# Mutating a helical minibinder against ribosomal protein uL22

The starting design is an 81-residue minibinder that lays two helices against large ribosomal subunit protein uL22 from Neorickettsia.

Target sequence: MRAEYKNMKSSVQKVNLVADMIRGKGVDVARSQLLFLKKALAKPLSKVLMSSVANAQNNFGVDPDNLYVKEVFVGKGMSLKRFAARARGRSASIRKHYSNVSILLGVLDGSKG

Starting design: PSPAELAVARMLRLYRLAAQFEAEEDPNFDYDDYGRRAVRMARIVLRGDFPGDEAKIREGMRLFRERLPRMLREVRREANQ

Here is the predicted structure of the unmutated complex.
């Protein structure tokens, strides 16, 4: 039960801070945190989380209440180099950082005893 | 530092970054509303981090409530610069 999104426009550092806060949490808690953080910071993980939940429901029929975030993988995506206006004999570059994000969901063992 | 203090530090680092993003995008960002929502979210997180450990949850909430206003004042000051 997995989803991935490549080359999201956000740095690995920013995305990993959010990932650390949702790793190991139930899907409901993870979703609540992502809604609190708003789009600007949480968008990569919100998209991937929603996709992984939909995959679990569609392919395995698992109730979202029984899902938790088993793993979050955040890796460096592509880096776009952009040259600013050329000065004579010099150029400046601006780097845009992207991240690859994937989420693996697990199913909570049984019901609470 | 204690486990509760470490958990609070992680939350404040993330919630500072989120507040900075909101303030940059919205000059009318409501820091008071954000702070109230952050306190509610912090309790949920601490209960997840320390299930059944009311002492650690209480310590973490005390630390978070103590430090959050200063963090938000700093973000507001930076946004006005």
């Amino acid at each position: 039960m997995r989803a991935e999104y490549k080359n999201m426009k956000s740095s690995v550092q920013k995305v990993n801070l959010v990932a650390d806060m949702i790793r190991g949490k139930g899907v409901d808690v993870a979703r609540s945190q992502l809604l609190f953080l708003k789009k600007a910071l949480a968008k990569p993980l919100s998209k991937v989380l929603m996709s992984s939940v939909a995959n679990a429901q569609n392919n395995f029929g698992v109730d979202p209440d029984n899902l938790y975030v088993k793993e979050v993988f955040v890796g460096k995506g592509m880096s776009l180099k952009r040259f600013a206006a050329r000065a004579r004999g010099r150029s400046a570059s601006i780097r845009k950082h992207y991240s690859n994000v994937s989420i693996l969901l697990g199913v909570l063992d049984g019901s609470k005893g | 530092p204690s486990p509760a203090e470490l958990a609070v530090a992680r939350m404040l680092r993330l919630y500072r970054l989120a507040a900075q993003f909101e303030a940059e995008e919205d000059p009318n960002f409501d820091y008071d509303d954000y702070g109230r929502r952050a306190v509610r979210m912090a309790r949920i997180v601490l209960r997840g981090d320390f299930p059944g450990d009311e002492a650690k949850i209480r310590e973490g909430m005390r630390l978070f409530r103590e430090r959050l206003p200063r963090m938000l004042r700093e973000v507001r000051r930076e946004a006005n610069q």

On helix 1, binder Met11, Leu14, Leu17 and Phe21 cover a largely hydrophobic patch that includes target Lys14, Leu17, Met21 and Leu37. Binder Tyr15 joins Tyr34, Arg37, Ala38 and Met41 of helix 2 around target Phe36, while binder Asp49 pairs with target Lys25. All structures and binding effects here are computed, and would need experiments to confirm them.

## Trial 1

The binder mutations A18F and E22W are expected to hurt. Ala18 sits just within reach of target Leu37 and Leu41, and Glu22 rests against target Lys38. The variant finds no reliable placement, perhaps because the rings need more room than helix 1 has here.

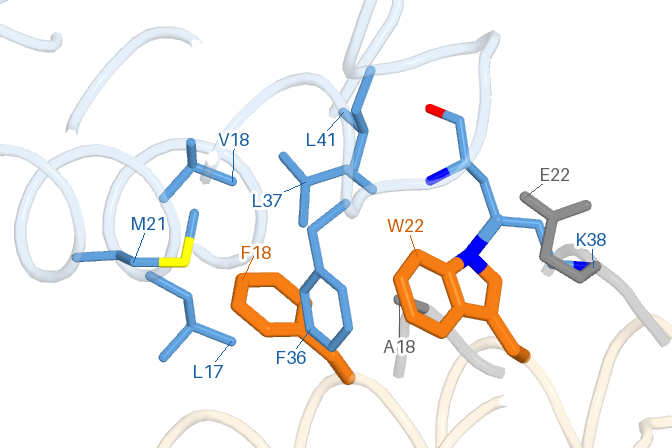
A18F and E22W near target Leu37, Lys38 and Leu41, with old side chains gray, new ones orange and target residues blue. Each close-up shows one of several predicted models, with close polar atoms joined by dashes; a bond that most other predictions lack is treated as absent in the text.

## Trial 2

R10G, E22D and D49P bring a large predicted loss. Proline removes the charge that pairs with target Lys25, and aspartate shortens the side chain beside target Lys38. Glycine and proline also tend to destabilize helices, so the uncertain docking has several possible causes.

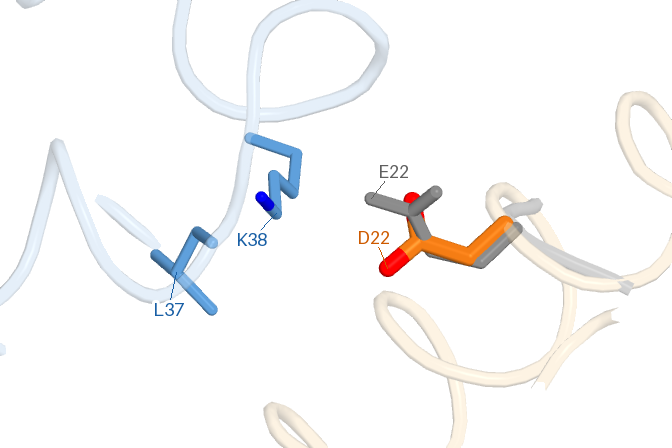
E22D beside target Leu37 and Lys38, overlaid on the baseline pose.

## Trial 3

R13Q with L14F underperforms in silico. Binder Arg13 only grazes the target, whereas Leu14 nestles among target Leu17, Val18, Met21 and Leu37. Phenylalanine may overfill that site, though there is no convincing complex to inspect.

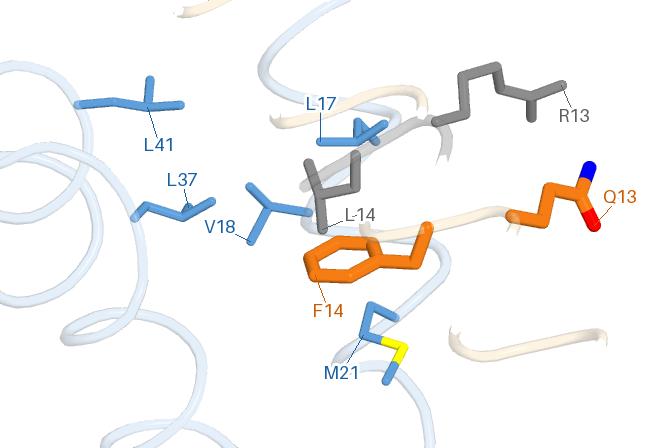
L14F and R13Q with target Leu17, Val18, Met21 and Leu37.

## Trial 4

Together, Y15A, A38T and M41E are predicted to impair binding. All three original residues touch target Phe36, and the variant has no clear binding mode. Removing a ring and adding a carboxylate probably makes a poorer home for that phenyl group.

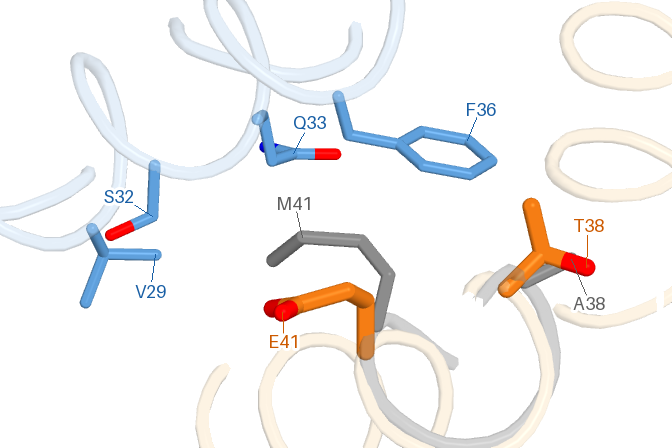
M41E and A38T on the baseline pose, near target Ser32, Gln33 and Phe36.

## Trial 5

E25D and G48S give a predicted gain and become part of the baseline. Neither original residue has a steady target contact. Ser48 now meets target Val29 and Asp25 brushes target Lys39, although binder Met11 leaves target Met21. The added packing on helix 2 may explain the gain, but neither mutation is tested alone.

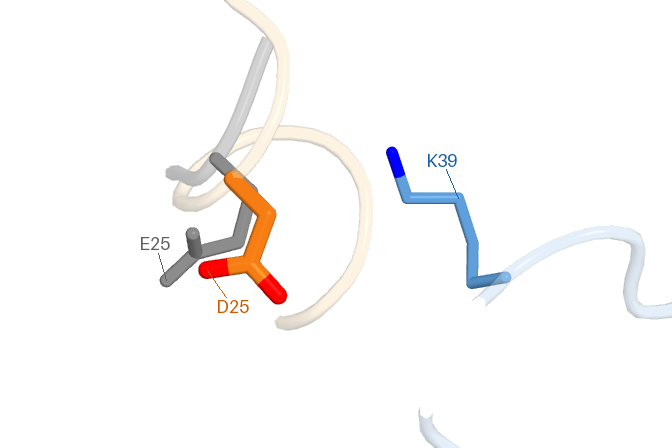
E25D near target Lys39, with the old binder overlaid on the new pose.

## Trial 6

L17N and R37E underperform the baseline in silico. Asn17 still touches target Leu17, and Glu37 stays against target Phe36 while removing a positive charge close to target Lys38. The contacts alone don't explain the loss; a polar amide may simply be a poor partner for leucine.

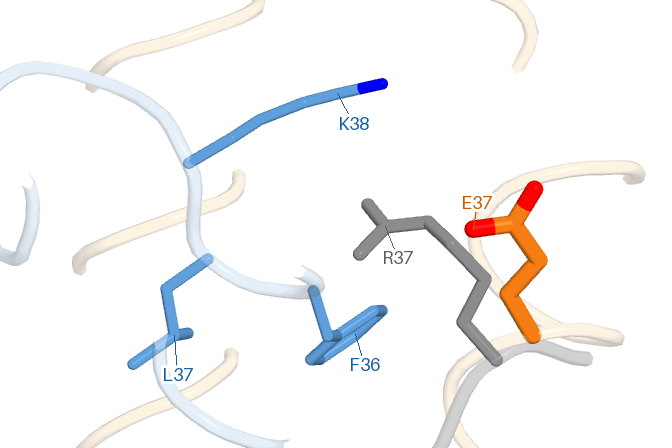
R37E beside target Phe36, Leu37 and Lys38.

## Trial 7

Y15K and D49M are expected to hurt badly. In the baseline, Tyr15 lies against target Phe36 and hydrogen-bonds to target Gln33. Lysine lacks that ring, and methionine cannot form a salt bridge with target Lys25. Either could explain why the variant fails to dock convincingly.

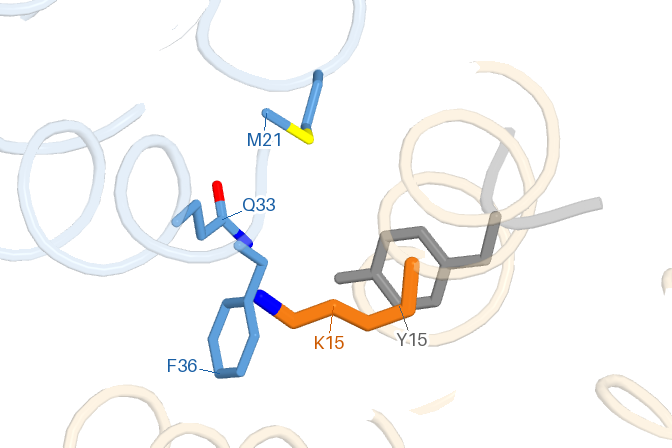
Y15K among target Met21, Gln33 and Phe36.

## Trial 8

L14V with V45I is a predicted loss. Val14 still contacts target Leu17 and Met21, and Ile45 makes fuller contact with target Lys25, but binder Ile44 loses target Val29. The shorter side chain at position 14 may fill its site less well.

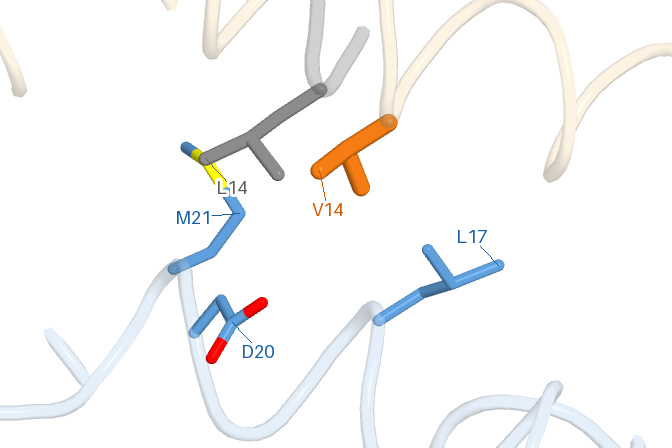
L14V against target Leu17, Asp20 and Met21.

## Trial 9

L17W, R37W and I44A are predicted to impair binding severely. Bulky indoles replace the side chains facing target Leu17 and Phe36, while alanine trims the one covering target Val29. No dependable pose emerges, possibly reflecting both crowding and lost packing.

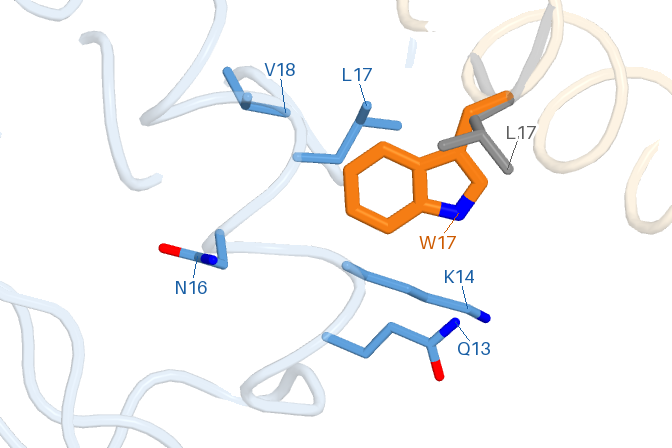
L17W on the baseline pose, near target Gln13, Lys14 and Leu17.

## Trial 10

A18I and E22I underperform by a wide margin in silico. The original residues only skim target Leu37 and Lys38, respectively, yet the variant cannot be placed with confidence. As in trial 1, binder position 18 may lack room, though both trials also alter position 22.

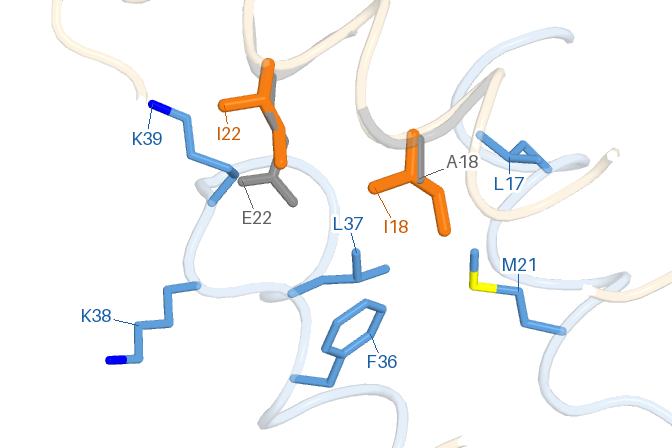
A18I and E22I near target Leu37 and Lys38, superimposed on the baseline pose.

## Trial 11

A large predicted loss follows A38R and I44E. Both put charges at hydrophobic contacts, Ala38 facing target Phe36 and Ile44 facing target Val29. The cost of burying those charges could explain the unresolved docking.

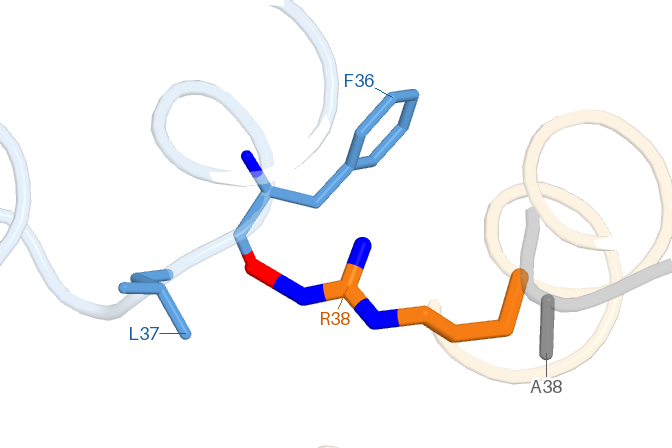
A38R next to target Phe36 and Leu37.

## Trial 12

F21W, D25Q and M41W are expected to hurt considerably. In the baseline, Phe21 lies on target Lys14 and Leu41, and Met41 spans target Ser32, Gln33 and Phe36. Tryptophan may be too large at either site, and glutamine removes a negative charge near target Lys39. No trustworthy complex results.

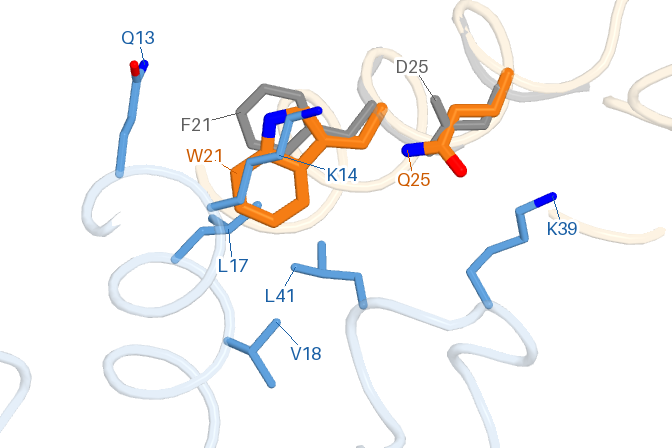
F21W and D25Q on the baseline pose, with target Lys14, Lys39 and Leu41.

## Trial 13

F21D, Y34W and A38L produce a large predicted loss. Asp21 trades the ring's contacts for target Lys39. Trp34 and Leu38 still touch target Phe36, but binder Tyr15 loses both that residue and its hydrogen bond to target Gln33, perhaps displaced by the added bulk. New contacts elsewhere, including a salt bridge from binder Asp25 to target Lys39, do not compensate.

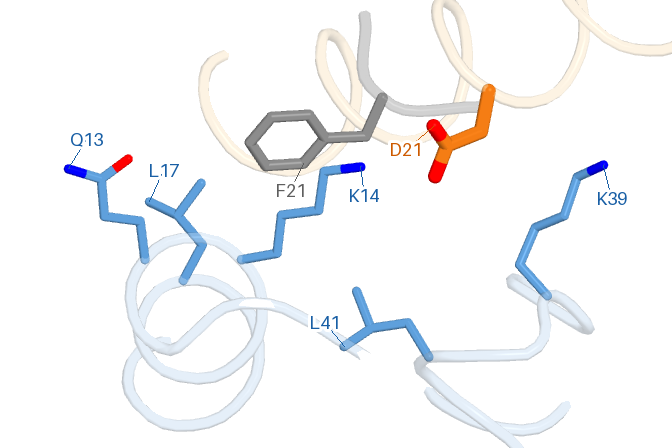
F21D among target Lys14, Lys39 and Leu41.

## Trial 14

L17I and Y34V are predicted to impair binding sharply, leaving the binder's position uncertain. Valine removes an aromatic wall beside target Phe36, and isoleucine reshapes the contact with target Leu17. Both are also beta-branched, which may suit these helical sites poorly.

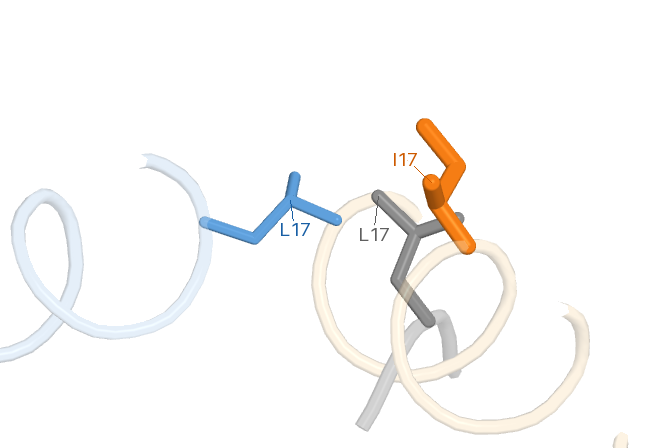
Binder mutation L17I opposite target Leu17.

## Trial 15

R37F, M41L and D49P underperform heavily in silico. The binder adopts a different pose: Phe37 and Leu41 leave target Phe36 for the patch around target Val18, Met21 and Leu37, and Pro49 loses the salt bridge to target Lys25. After such a shift, the result says little about leucine's fit at the original site.

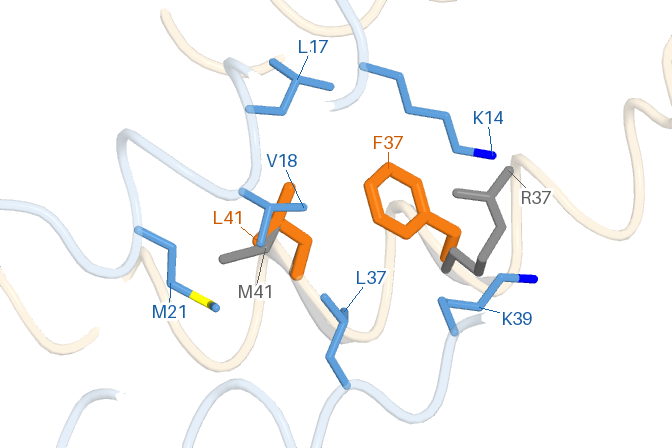
M41L and R37F near target Val18, Met21 and Leu37, with the old binder overlaid on the new pose.

## Trial 16

R10E and D49E bring a large predicted gain and join the baseline. Glu49 keeps the salt bridge to target Lys25 with a longer reach. Glu10 has no steady target contact, but binder Arg13 now pairs with target Asp20, and binder Glu22 hydrogen-bonds to the backbone of target Lys38. The extra reach or the more negative charge may seat the binder better on this lysine-rich surface.

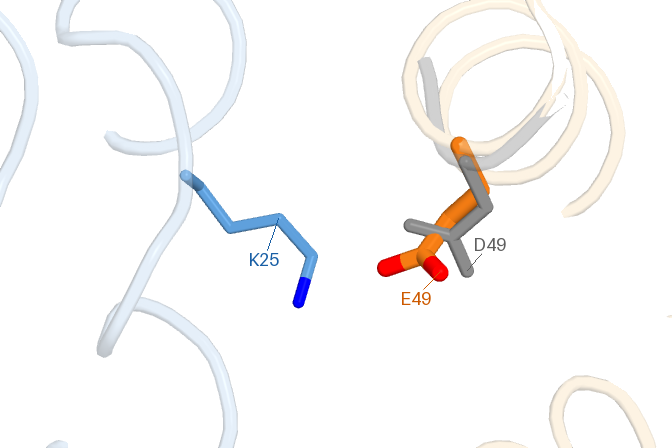
D49E beside target Lys25.

## Trial 17

R13Q, R37T and M41S are expected to hurt greatly. Glutamine cannot keep the salt bridge to target Asp20. Baseline Arg37 both leans on target Phe36 and hydrogen-bonds to its backbone, so short polar residues at binder positions 37 and 41 probably leave that ring poorly covered. The variant has no well-defined pose.

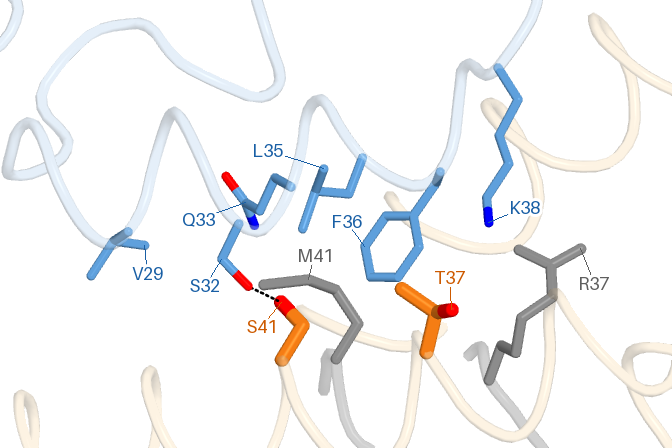
M41S and R37T on the baseline pose, near target Ser32, Gln33 and Phe36.

## Trial 18

A9R, E22S and M41V outperform the baseline in silico and are kept. Val41 preserves the contacts with target Ser32, Gln33 and Phe36, while Arg9 makes no steady contact. Ser22 still touches target Lys38 but gives up the backbone hydrogen bond. Binder Asp25 and Asp26 gain salt bridges to target Lys14 and Lys38, binder Ile44 reaches target Ser32, and binder Phe21 loses target Gln13. Smaller side chains may let the helices settle, though no single mutation can take the credit.

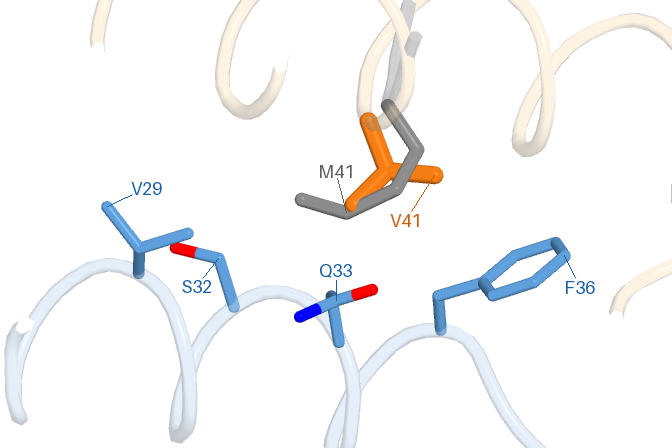
M41V with target Val29, Ser32, Gln33 and Phe36.

## The final design and what the target wants

The best design carries the mutations of trials 5, 16 and 18, and is predicted to bind far better than the start, with a confidently modelled interface.

Final design: PSPAELAVREMLRLYRLAAQFSAEDDPNFDYDDYGRRAVRVARIVLRSEFPGDEAKIREGMRLFRERLPRMLREVRREANQ

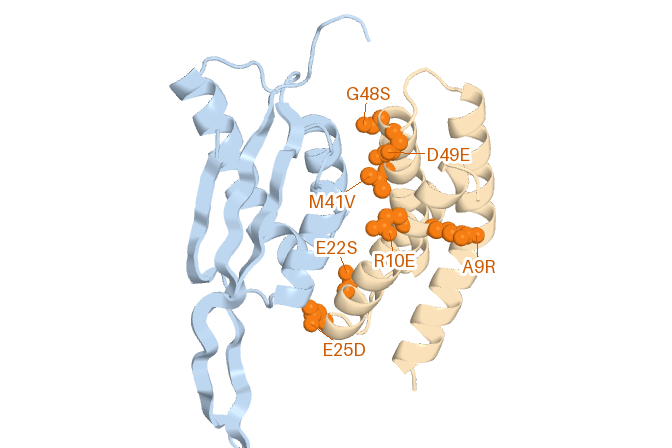
The final complex, with the target pale blue, the binder pale orange and side chains that differ from the start as orange spheres.

The predictions favor a snug enclosure for target Phe36: aromatic Tyr15 and Tyr34, small Ala38, compact hydrophobic Val41, and Arg37 with its backbone hydrogen bond. Binder Tyr15 also hydrogen-bonds to target Gln33. Hydrophobic binder Leu14, Leu17 and Phe21 cover the patch around target Leu17, while binder Ile44 and Val45 cover target Val29, Ser32 and Gln33.

At the rim, they favor acidic side chains at binder positions 25, 26 and 49, facing target Lys14, Lys38 and Lys25. They disfavor extra bulk at binder positions 18 and 38, tryptophans or new charges in the packed center, and loss of the acid at position 49. Every trial combines mutations, so these preferences for individual positions remain inferences.